# Editing an antibody Fv against Dopa 4,5-dioxygenase

The target was a bacterial Dopa 4,5-dioxygenase: MPHFPDYHAHVYFDPEEAEEAGALCKAMKDSLGIAMGRVHSRPVGPHPRGSCQMTIPADRIGEALEWMMLNRGRFTVFCHGNSGNDLADHTAHVMWLGPSEALDISQFLPR

The starting Fv, with heavy (H:) and light (L:) chains each numbered sequentially, was: VH: QVQLVQSGAEVKKPGASVKVSCKAFGYDFTTSFNHWVRQAPGQGLEWVGWIFPKNGLTNYAQKFQGRVTMTRDTSISTAYMELSRLRSDDTAVYYCARESLLLLAFTIWGQGTMVTVSS VL: DIQMTQSPSSVSASVGDRVTIACRASESVGNDLNWYQQRPGKAPQLLIYAISNLHSGVPSRFSGSGSGTDFTLTINSLQPEDFATYYCQQNFAVPYTFGGGTKLEIK

A model of the two together, with the target as the first chain:
């Protein structure tokens, strides 16, 4: 039984790269049949740059990782499991394709 | 100024192959999806597939899988669609089109290439 | 596959008339619904993207509306150049599919 029912992969980009990053995500969506979120030109939530979220079912994670290794090019991808614990998911349950970046996890901390 | 220019009409026999070219002008060919859409005489539009020119990835409609091959040459901003094992019901005008990822729509269309398959 | 059903398949109208063309998707396509115009012997051209946004250079007599599965193209005060075939198209999921078309003919 998988510990994570699904994963998020966030493709990070600078504002001038948004069209190319969106194209990468749409190619992934069409190739793998996985869900694509909105292309955000500016940081949202914990993310340090513009981003586009892909939602990857647990049974597709190996296929998706391979696809991203082959096709992401210069784009950094932050991938994490979804356990129901947002703090753990953004700190411990993480993978980076490319250089890691600092996340703003303050919204996941107790208030 | 922004346009897609396709190769000329083709007449083929059943069982042959055809390769249609589509040359892009006036936009960044490598970062826009290039789509192929066909239209049989008197009929509507049918999506064949896309190629992403930067890395050569393709996605084909299931009915063409195994018969269609899309390629590109980025040095001359040209996409190609090859359809093999032609049948008479492949007779159609074949269009290439550019998709804008900002609009999520086919913003530029080639003039079309008539492919006629007859005995 | 998402089927796109257009109605009517043809309409006969006069210059100055208002025409409404319907398009229905077999499942929700979100905002990813486009309209194309095709004049006889020509390639399609984009009219409207994301349900209601006019593409550059498209006259304001064209408008689009709808949501989810039910969409409408409206042409106010028809002009001679508007006699063509109109297609809706979903850009939500592969294979990208078109409606069967609506031929607008001069009365």
């Amino acid at each position: 039984m998988p510990h994570f029912p699904d994963y998020h992969a966030h493709v990070y980009f600078d504002p001038e790269e948004a069209e190319e990053a969106g194209a990468l995500c749409k190619a992934m969506k069409d190739s793998l049949g996985i869900a694509m979120g909105r292309v955000h030109s500016r940081p949202v939530g914990p993310h340090p740059r513009g981003s586009c979220q892909m939602t990857i079912p647990a049974d597709r994670i190996g296929e998706a990782l391979e696809w991203m290794m082959l096709n992401r090019g210069r784009f950094t991808v932050f991938c994490h499991g979804n356990s129901g614990n947002d703090l753990a998911d953004h700190t411990a349950h993480v993978m980076w394709l490319g250089p890691s970046e600092a996340l703003d996890i303050s919204q996941f901390l107790p208030r | 100024q922004v346009q897609l220019v396709q190769s000329g009409a083709e007449v083929k026999k059943p069982g042959a192959s055809v390769k249609v070219s589509c040359k892009a002008f006036g936009y960044d060919f490598t970062t826009s999806f290039n789509h192929w859409v066909r239209q049989a005489p008197g009929q509507g539009l049918e999506w064949v597939g896309w190629i992403f020119p930067k890395n050569g990835l393709t996605n084909y409609a299931q009915k063409f899988q195994g018969r269609v091959t899309m390629t590109r040459d980025t040095s001359i901003s040209t996409a190609y669609m090859e359809l093999s094992r032609l049948r008479s019901d492949d007779t159609a005008v074949y269009y290439c089109a550019r998709e804008s990822l900002l609009l999520l729509a086919f913003t530029i269309w080639g003039q079309g290439t008539m492919v006629t398959v007859s005995s | 596959d998402i089927q796109m059903t257009q109605s009517p398949s043809s309409v006969s109208a006069s210059v100055g008339d208002r025409v409404t063309i319907a398009c229905r998707a077999s499942e929700s396509v979100g905002n990813d619904l486009n309209w194309y115009q095709q004049r006889p012997g020509k390639a399609p051209q984009l009219l409207i993207y994301a349900i209601s946004n006019l593409h550059s250079g498209v006259p304001s007599r064209f408008s689009g509306s709808g949501s989810g599965t039910d969409f409408t193209l409206t042409i106010n005060s028809l002009q001679p150049e508007d006699f063509a075939t109109y297609y809706c198209q979903q850009n939500f999921a592969v294979p990208y599919t078109f409606g069967g078309g609506t031929k607008l003919e001069i009365k």

Nothing here was measured in the lab; all structures and binding outcomes are computational predictions.

## Round 1: H:L57H

Histidine replaced H:L57, a CDR-H2 leucine that rested against target W67 and N71. The variant was predicted to bind about as well as the start, which remained the current lead. The histidine found no stable contact, suggesting that the leucine's packing had contributed little.

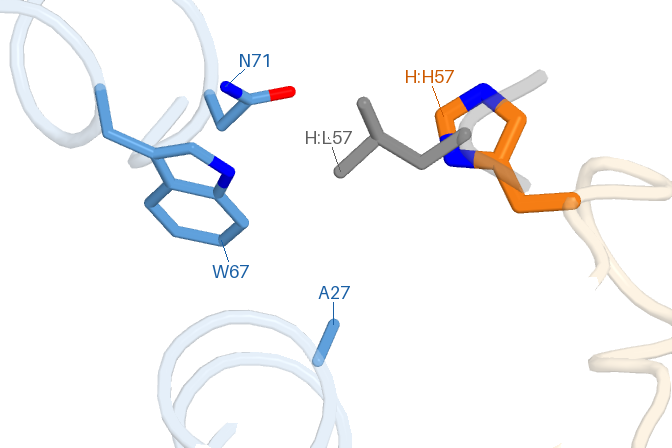
H:L57H near target W67 and N71, with the old side chain in gray, the new one in orange and target residues in blue. Here and below, any dashes link polar atoms that lie close in one sampled model; the description keeps to bonds found in a majority of the models.

## Round 2: H:T31D

In CDR-H1, H:T31 lay against target E20 and was changed to aspartate. Predicted binding hardly moved, and the edit was set aside. The new carboxylate sat close to the like charge of target E19, and the salt bridge from H:R98 to that glutamate disappeared. The contacts did not explain why this carried no clear cost.

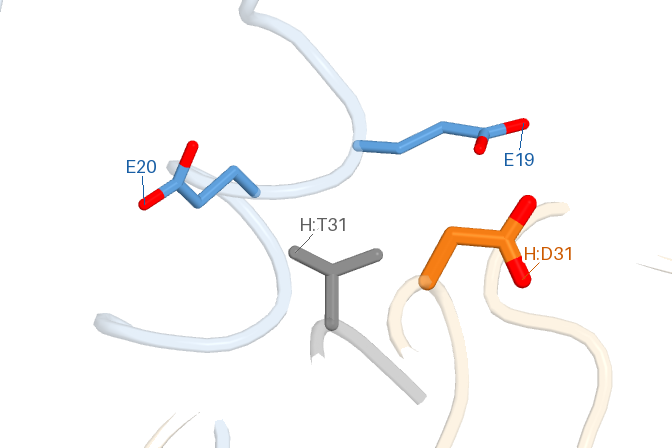
H:T31D beside target E19 and E20.

## Round 3: H:L101S

H:L101 in CDR-H3, which packed against target A23 and K26, became serine. This design was predicted to bind better and became the current lead.

The serine nestled against target G22 and A23, hydrogen-bonded to the backbone of E19 and A23, and made a further bond to E19 through its own backbone. Its neighbors joined in: H:S100 bonded to target E19, and H:L102 packed against A18 and E19. Glycine and alanine leave a helix backbone accessible, so a smaller binder residue probably let the loop settle closer.

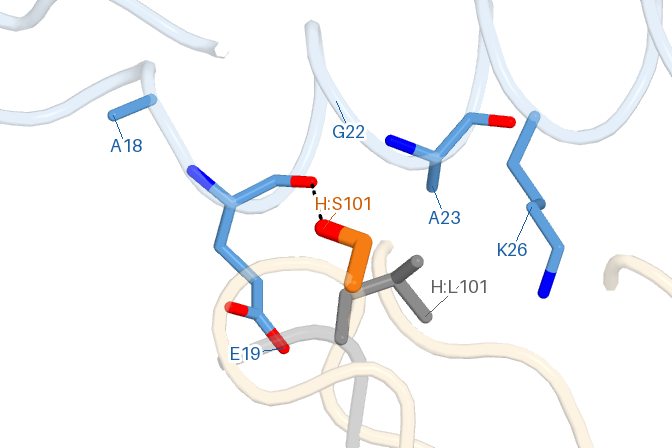
H:L101S with target E19, G22, A23 and K26.

## Round 4: L:F92N

Asparagine was tried at L:F92 in CDR-L3, whose backbone hydrogen-bonded to target K29. With predicted binding about the same, the current lead stayed. The asparagine only grazed that lysine, while L:D32 gained a salt bridge to it. Two CDR-H3 hydrogen bonds to target E19 were also lost, so gains and losses may have canceled.

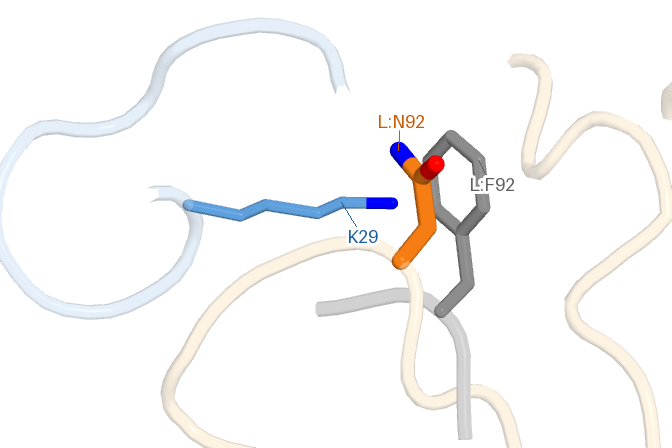
L:F92N next to target K29.

## Round 5: H:N59H

H:N59 in CDR-H2, hydrogen-bonded to the backbone of target D30, was swapped for histidine. The result was predicted to bind neither better nor worse and was not kept. Histidine merely brushed target D30 and S31, which implied that the original bond was dispensable.

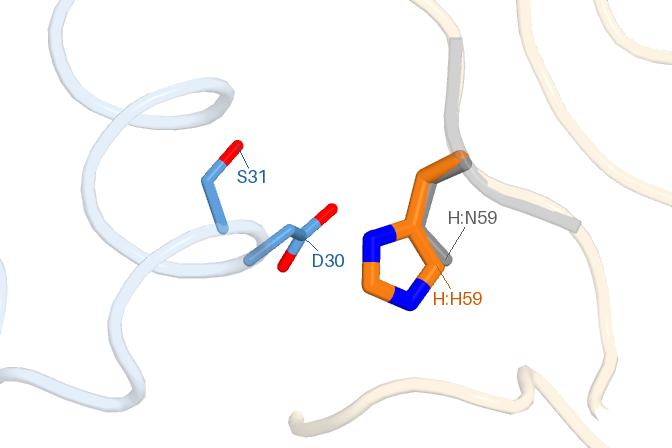
H:N59H alongside target D30 and S31.

## Round 6: L:V94K

Lysine took the place of L:V94, a CDR-L3 residue packed against target D30. The binding prediction was essentially unchanged, and valine stayed. Lysine preserved the packing and hydrogen-bonded to the D30 backbone, but H:N59 lost its own bond there. One partner seemed simply to have replaced another.

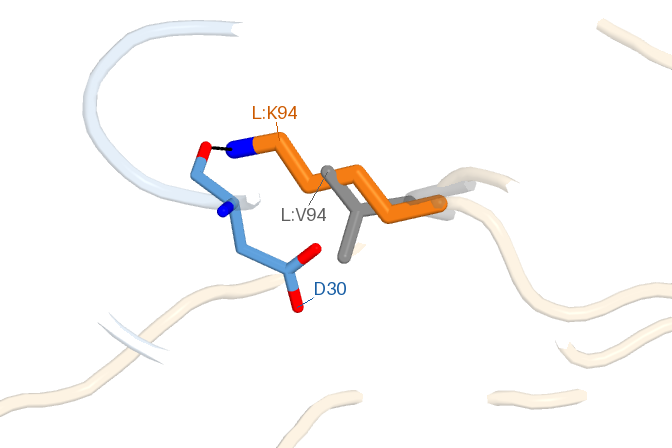
L:V94K beside target D30.

## Round 7: H:S101M

H:S101, which sat against target G22 and A23 and bonded to E19 and A23, was changed to methionine. The variant was predicted to bind worse and was dropped. Methionine touched more of the helix, including target K26, but gave up the hydrogen bonds to the target backbone. H:L102 also lost target A18 and V39, and H:L104 lost K26. The longer side chain probably propped its neighbors away from the surface.

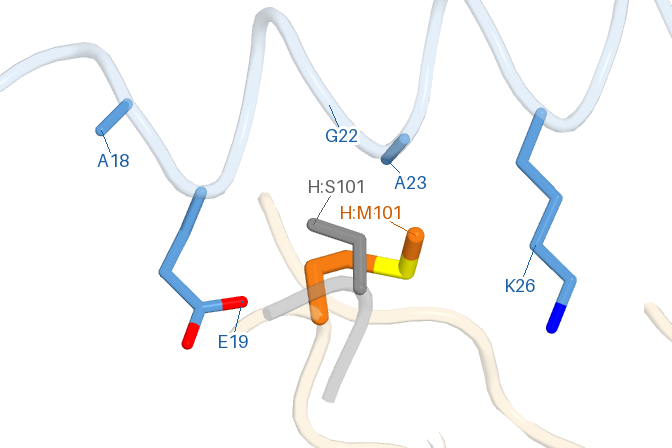
H:S101M with target A18, E19, G22, A23 and K26.

## Round 8: H:S101A

Alanine removed the hydroxyl of H:S101, the group bonded to the backbone of target E19 and A23. Predicted binding held level, so the current lead kept serine. Alanine still fitted against target G22 and A23 and retained the bond from its own backbone to E19, with no contacts changed elsewhere. Small size therefore appeared to matter more than the hydroxyl.

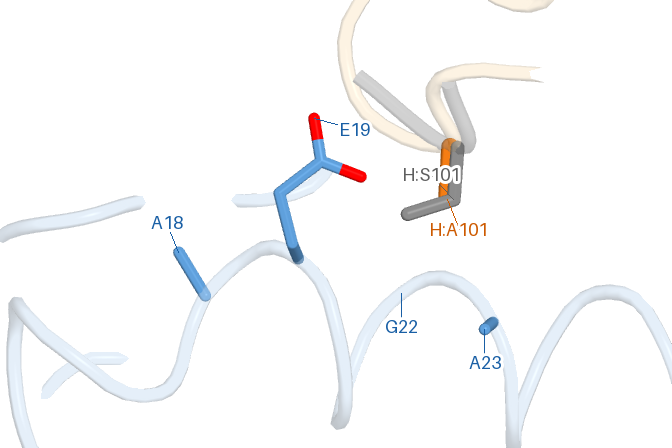
H:S101A facing target E19, G22 and A23.

## Round 9: H:S32T + H:F33W

Two CDR-H1 residues changed together: H:S32, which skimmed target E19, became threonine, and H:F33, which covered target A23, K26 and A27, became tryptophan. The pair was predicted to bind far worse, and neither edit was kept.

Threonine packed against target E19, while tryptophan held K26 and A27 but lost A23. H:L57, H:N59 and H:S100 each lost a contact too. The added bulk may have shifted how the Fv sat on the helix, though neither edit was tested alone.

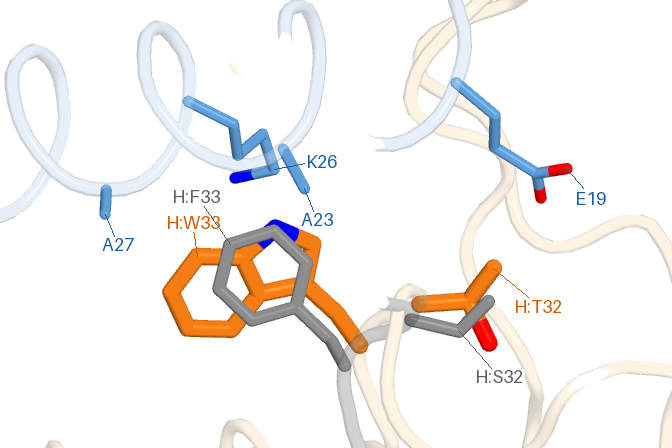
H:S32T + H:F33W with target E19, A23, K26 and A27.

## Round 10: H:E99R + H:S101I

In CDR-H3, arginine replaced H:E99, the salt-bridge partner of target K26, and isoleucine replaced H:S101, which contacted target E19, G22 and A23. This variant was predicted to bind much worse and was discarded.

The complex could not be modeled reliably, so there were no new contacts to interpret. A positive charge facing lysine and a branched side chain in a tight spot were both plausible causes, but their effects could not be separated.

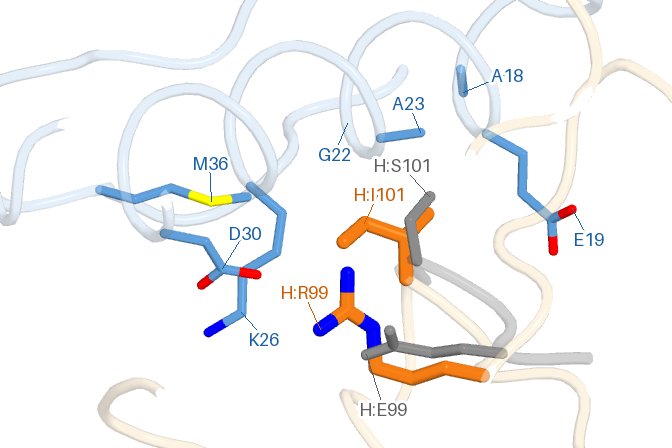
H:E99R + H:S101I shown with target E19, G22, A23 and K26.

## Round 11: H:L102H

H:L102 in CDR-H3 lay across target A18, E19 and V39 before being changed to histidine. The design was predicted to bind worse, so leucine stayed. Histidine kept the first two contacts and added a hydrogen bond to E19, but no longer reached V39. H:S100 and H:S101 each lost a hydrogen bond as well. A polar ring was probably a poorer match for this partly nonpolar patch.

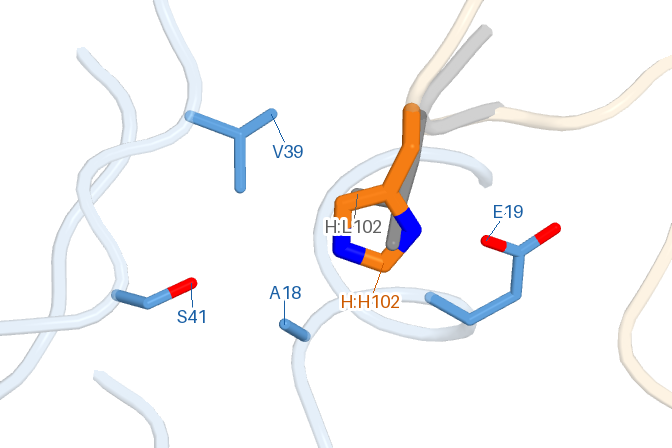
H:L102H among target A18, E19, V39 and S41.

## Round 12: H:N55H

Histidine was placed at H:N55, a CDR-H2 residue in only glancing contact with target N71. No real change in binding was predicted, and the current lead stood. The ring packed against N71 and hydrogen-bonded to its backbone. Such a bond may do little more than replace one with water.

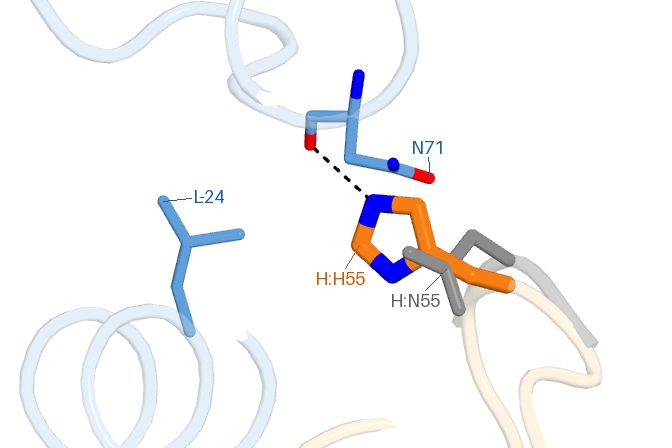
H:N55H near target L24 and N71.

## Round 13: H:N55Q

The same H:N55, just within reach of target N71, was lengthened to glutamine. It was predicted to bind on a par with the current lead and was not adopted. Glutamine made the same packing contact and backbone bond as histidine, supporting the idea that a closer grip on N71 offered little.

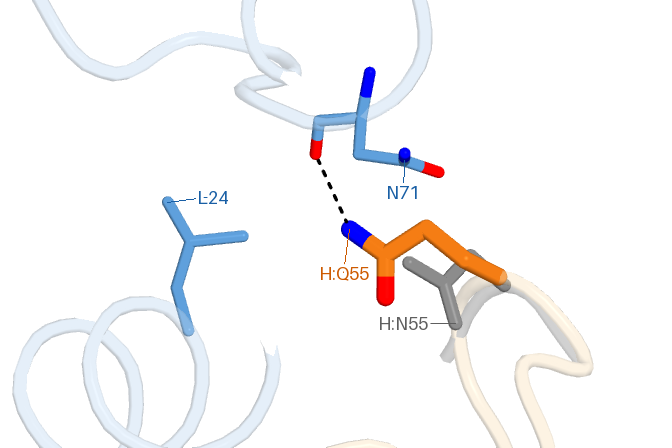
H:N55Q with target L24 and N71.

## Round 14: H:R98K

H:R98 in CDR-H3, salt-bridged to target E19, became lysine. Binding was predicted to be much the same, and arginine was retained. Lysine preserved the bridge, and H:S32 gained a hydrogen bond to that glutamate as H:S100 and H:S101 each lost one. Either positive side chain seemed able to do the job.

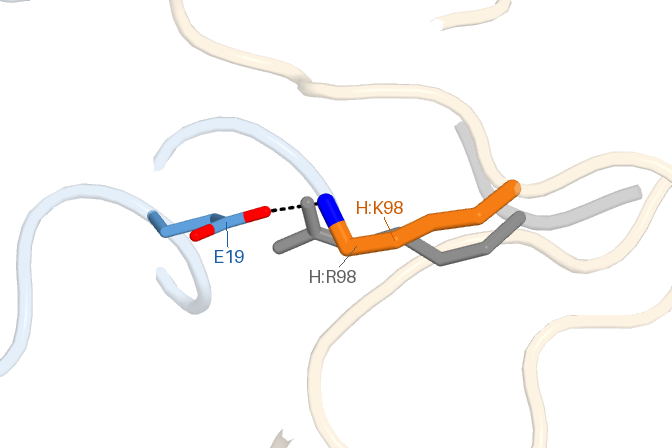
H:R98K beside target E19.

## Round 15: H:S101Y

Tyrosine was substituted for H:S101 at its contact with target E19, G22 and A23. The variant was predicted to bind far worse and went no further. Tyrosine touched target E19, G22 and V39 but made none of serine's hydrogen bonds. H:S100 lost its bond to E19, and H:L102 came away from A18 and E19. As with methionine, a large residue here appeared to displace the surrounding loop.

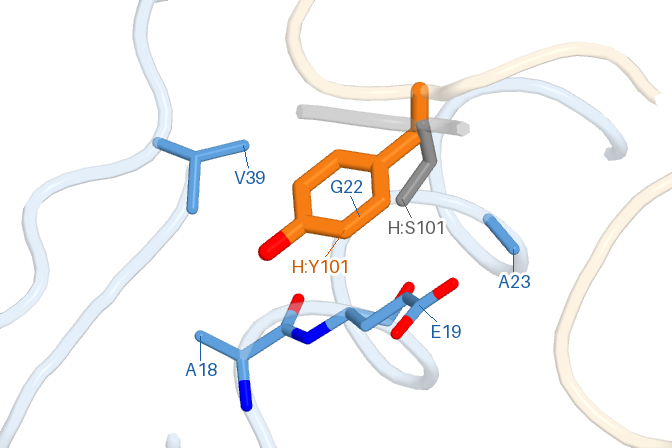
H:S101Y with target A18, E19, G22, A23 and V39.

## Round 16: H:T31D + L:F92W

Aspartate replaced H:T31, which packed against target E20, while tryptophan replaced L:F92, whose backbone bonded to target K29. The double variant was predicted to bind better, and both edits entered the current lead.

H:D31 packed against target E19 and E20 and formed a backbone-to-backbone hydrogen bond with E20. L:W92 kept the bond to K29, and H:F52 gained contact with target L24. A snugger fit seemed the likelier reason, since charge would not favor aspartate beside two glutamates. H:T31D alone had been neutral in round 2, before H:L101S, and L:F92W was never tried alone, so neither could be given the credit.

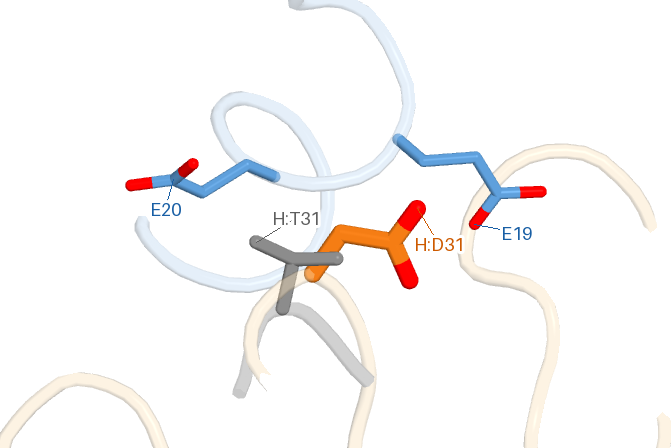
H:T31D next to target E19 and E20.

## Round 17: H:W50R + H:S100Y

H:W50 in CDR-H2, which packed against target A27 and D30 and hydrogen-bonded to D30, became arginine. In CDR-H3, H:S100, bonded to target E19, became tyrosine. The resulting Fv was predicted to bind much worse, leaving the current lead in place.

Arginine formed a salt bridge with target D30 but lost A27, and tyrosine rested on E19 without the hydrogen bond. H:D31 lost its backbone bond and faced the like charges of target E19 and E20, while H:F33 and H:F52 each lost some packing. Either edit could have disturbed the fit, and the new salt bridge apparently did not compensate.

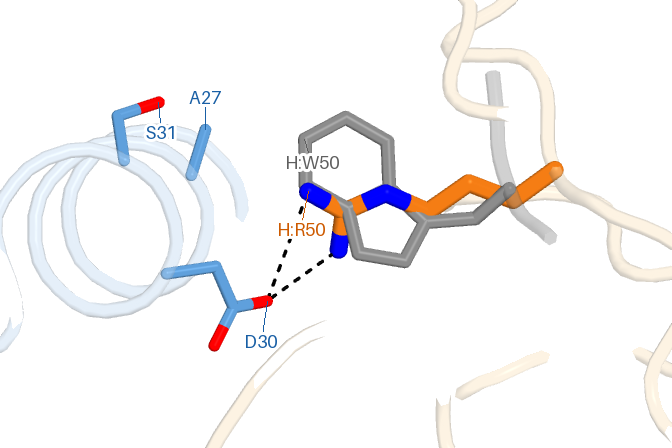
H:W50R with target A27, D30 and S31.

## Round 18: H:F33L

Leucine was tried at H:F33, the CDR-H1 ring lying over target A23, K26 and A27. The variant was predicted to bind better and took over as the current lead.

Leucine held target A23 and K26 but gave up A27. In the light chain, L:D32 gained a salt bridge to target K29, the L:N91 backbone bonded to K26, and L:Y96 moved its packing from K26 to D30. The smaller side chain may have let the light chain seat more favorably.

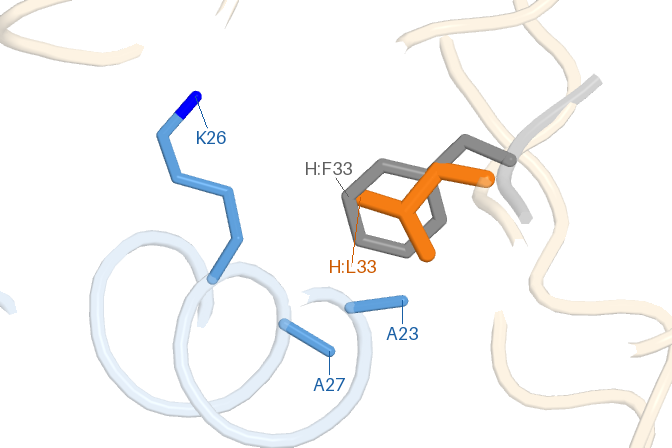
H:F33L facing target A23, K26 and A27.

## H:T31D + H:F33L + H:L101S + L:F92W

The best design overall carried these four edits and was predicted to bind far better than the start.

Its sequence was: VH: QVQLVQSGAEVKKPGASVKVSCKAFGYDFTDSLNHWVRQAPGQGLEWVGWIFPKNGLTNYAQKFQGRVTMTRDTSISTAYMELSRLRSDDTAVYYCARESSLLLAFTIWGQGTMVTVSS VL: DIQMTQSPSSVSASVGDRVTIACRASESVGNDLNWYQQRPGKAPQLLIYAISNLHSGVPSRFSGSGSGTDFTLTINSLQPEDFATYYCQQNWAVPYTFGGGTKLEIK

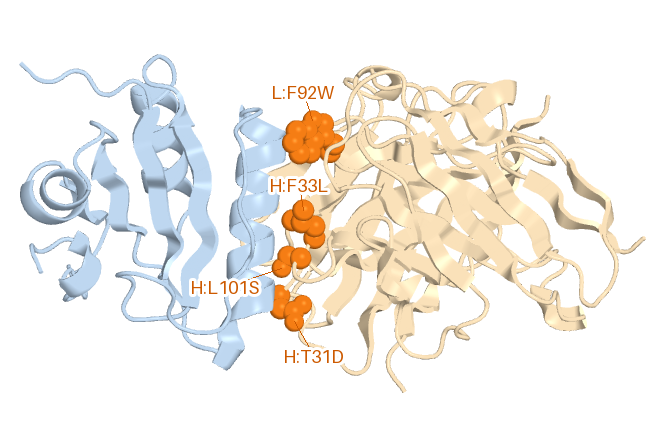
The whole final complex, with the target in pale blue, the binder in pale orange and side chains that differ from the start as orange spheres.

## What this target wants from a binder

The predictions favored a close fit along the target helix from A18 to D30. The clearest preference was for serine or alanine at H:101, opposite target G22 and A23; leucine, methionine and tyrosine were all less favorable. Leucine was preferred to phenylalanine at H:33 and to histidine at H:102, where it reached target A18 and V39. H:D31 and L:W92 were favored as a pair.

The best model also paired up the helix's charged residues. Target E19 met H:S100 and a positive side chain at H:98, E20 met H:K54, K26 met H:E99, K29 met L:D32, and D30 took hydrogen bonds from the aromatic H:W50 and L:Y96. The edits tried at H:55, H:57, H:59 and L:94 made little predicted difference, even when they added a hydrogen bond.

Besides bulk at H:101, the predictions argued against H:S32T + H:F33W, H:E99R + H:S101I and H:W50R + H:S100Y, each judged only as a pair. Overall, they favored side chains that left their neighbors room to reach the helix.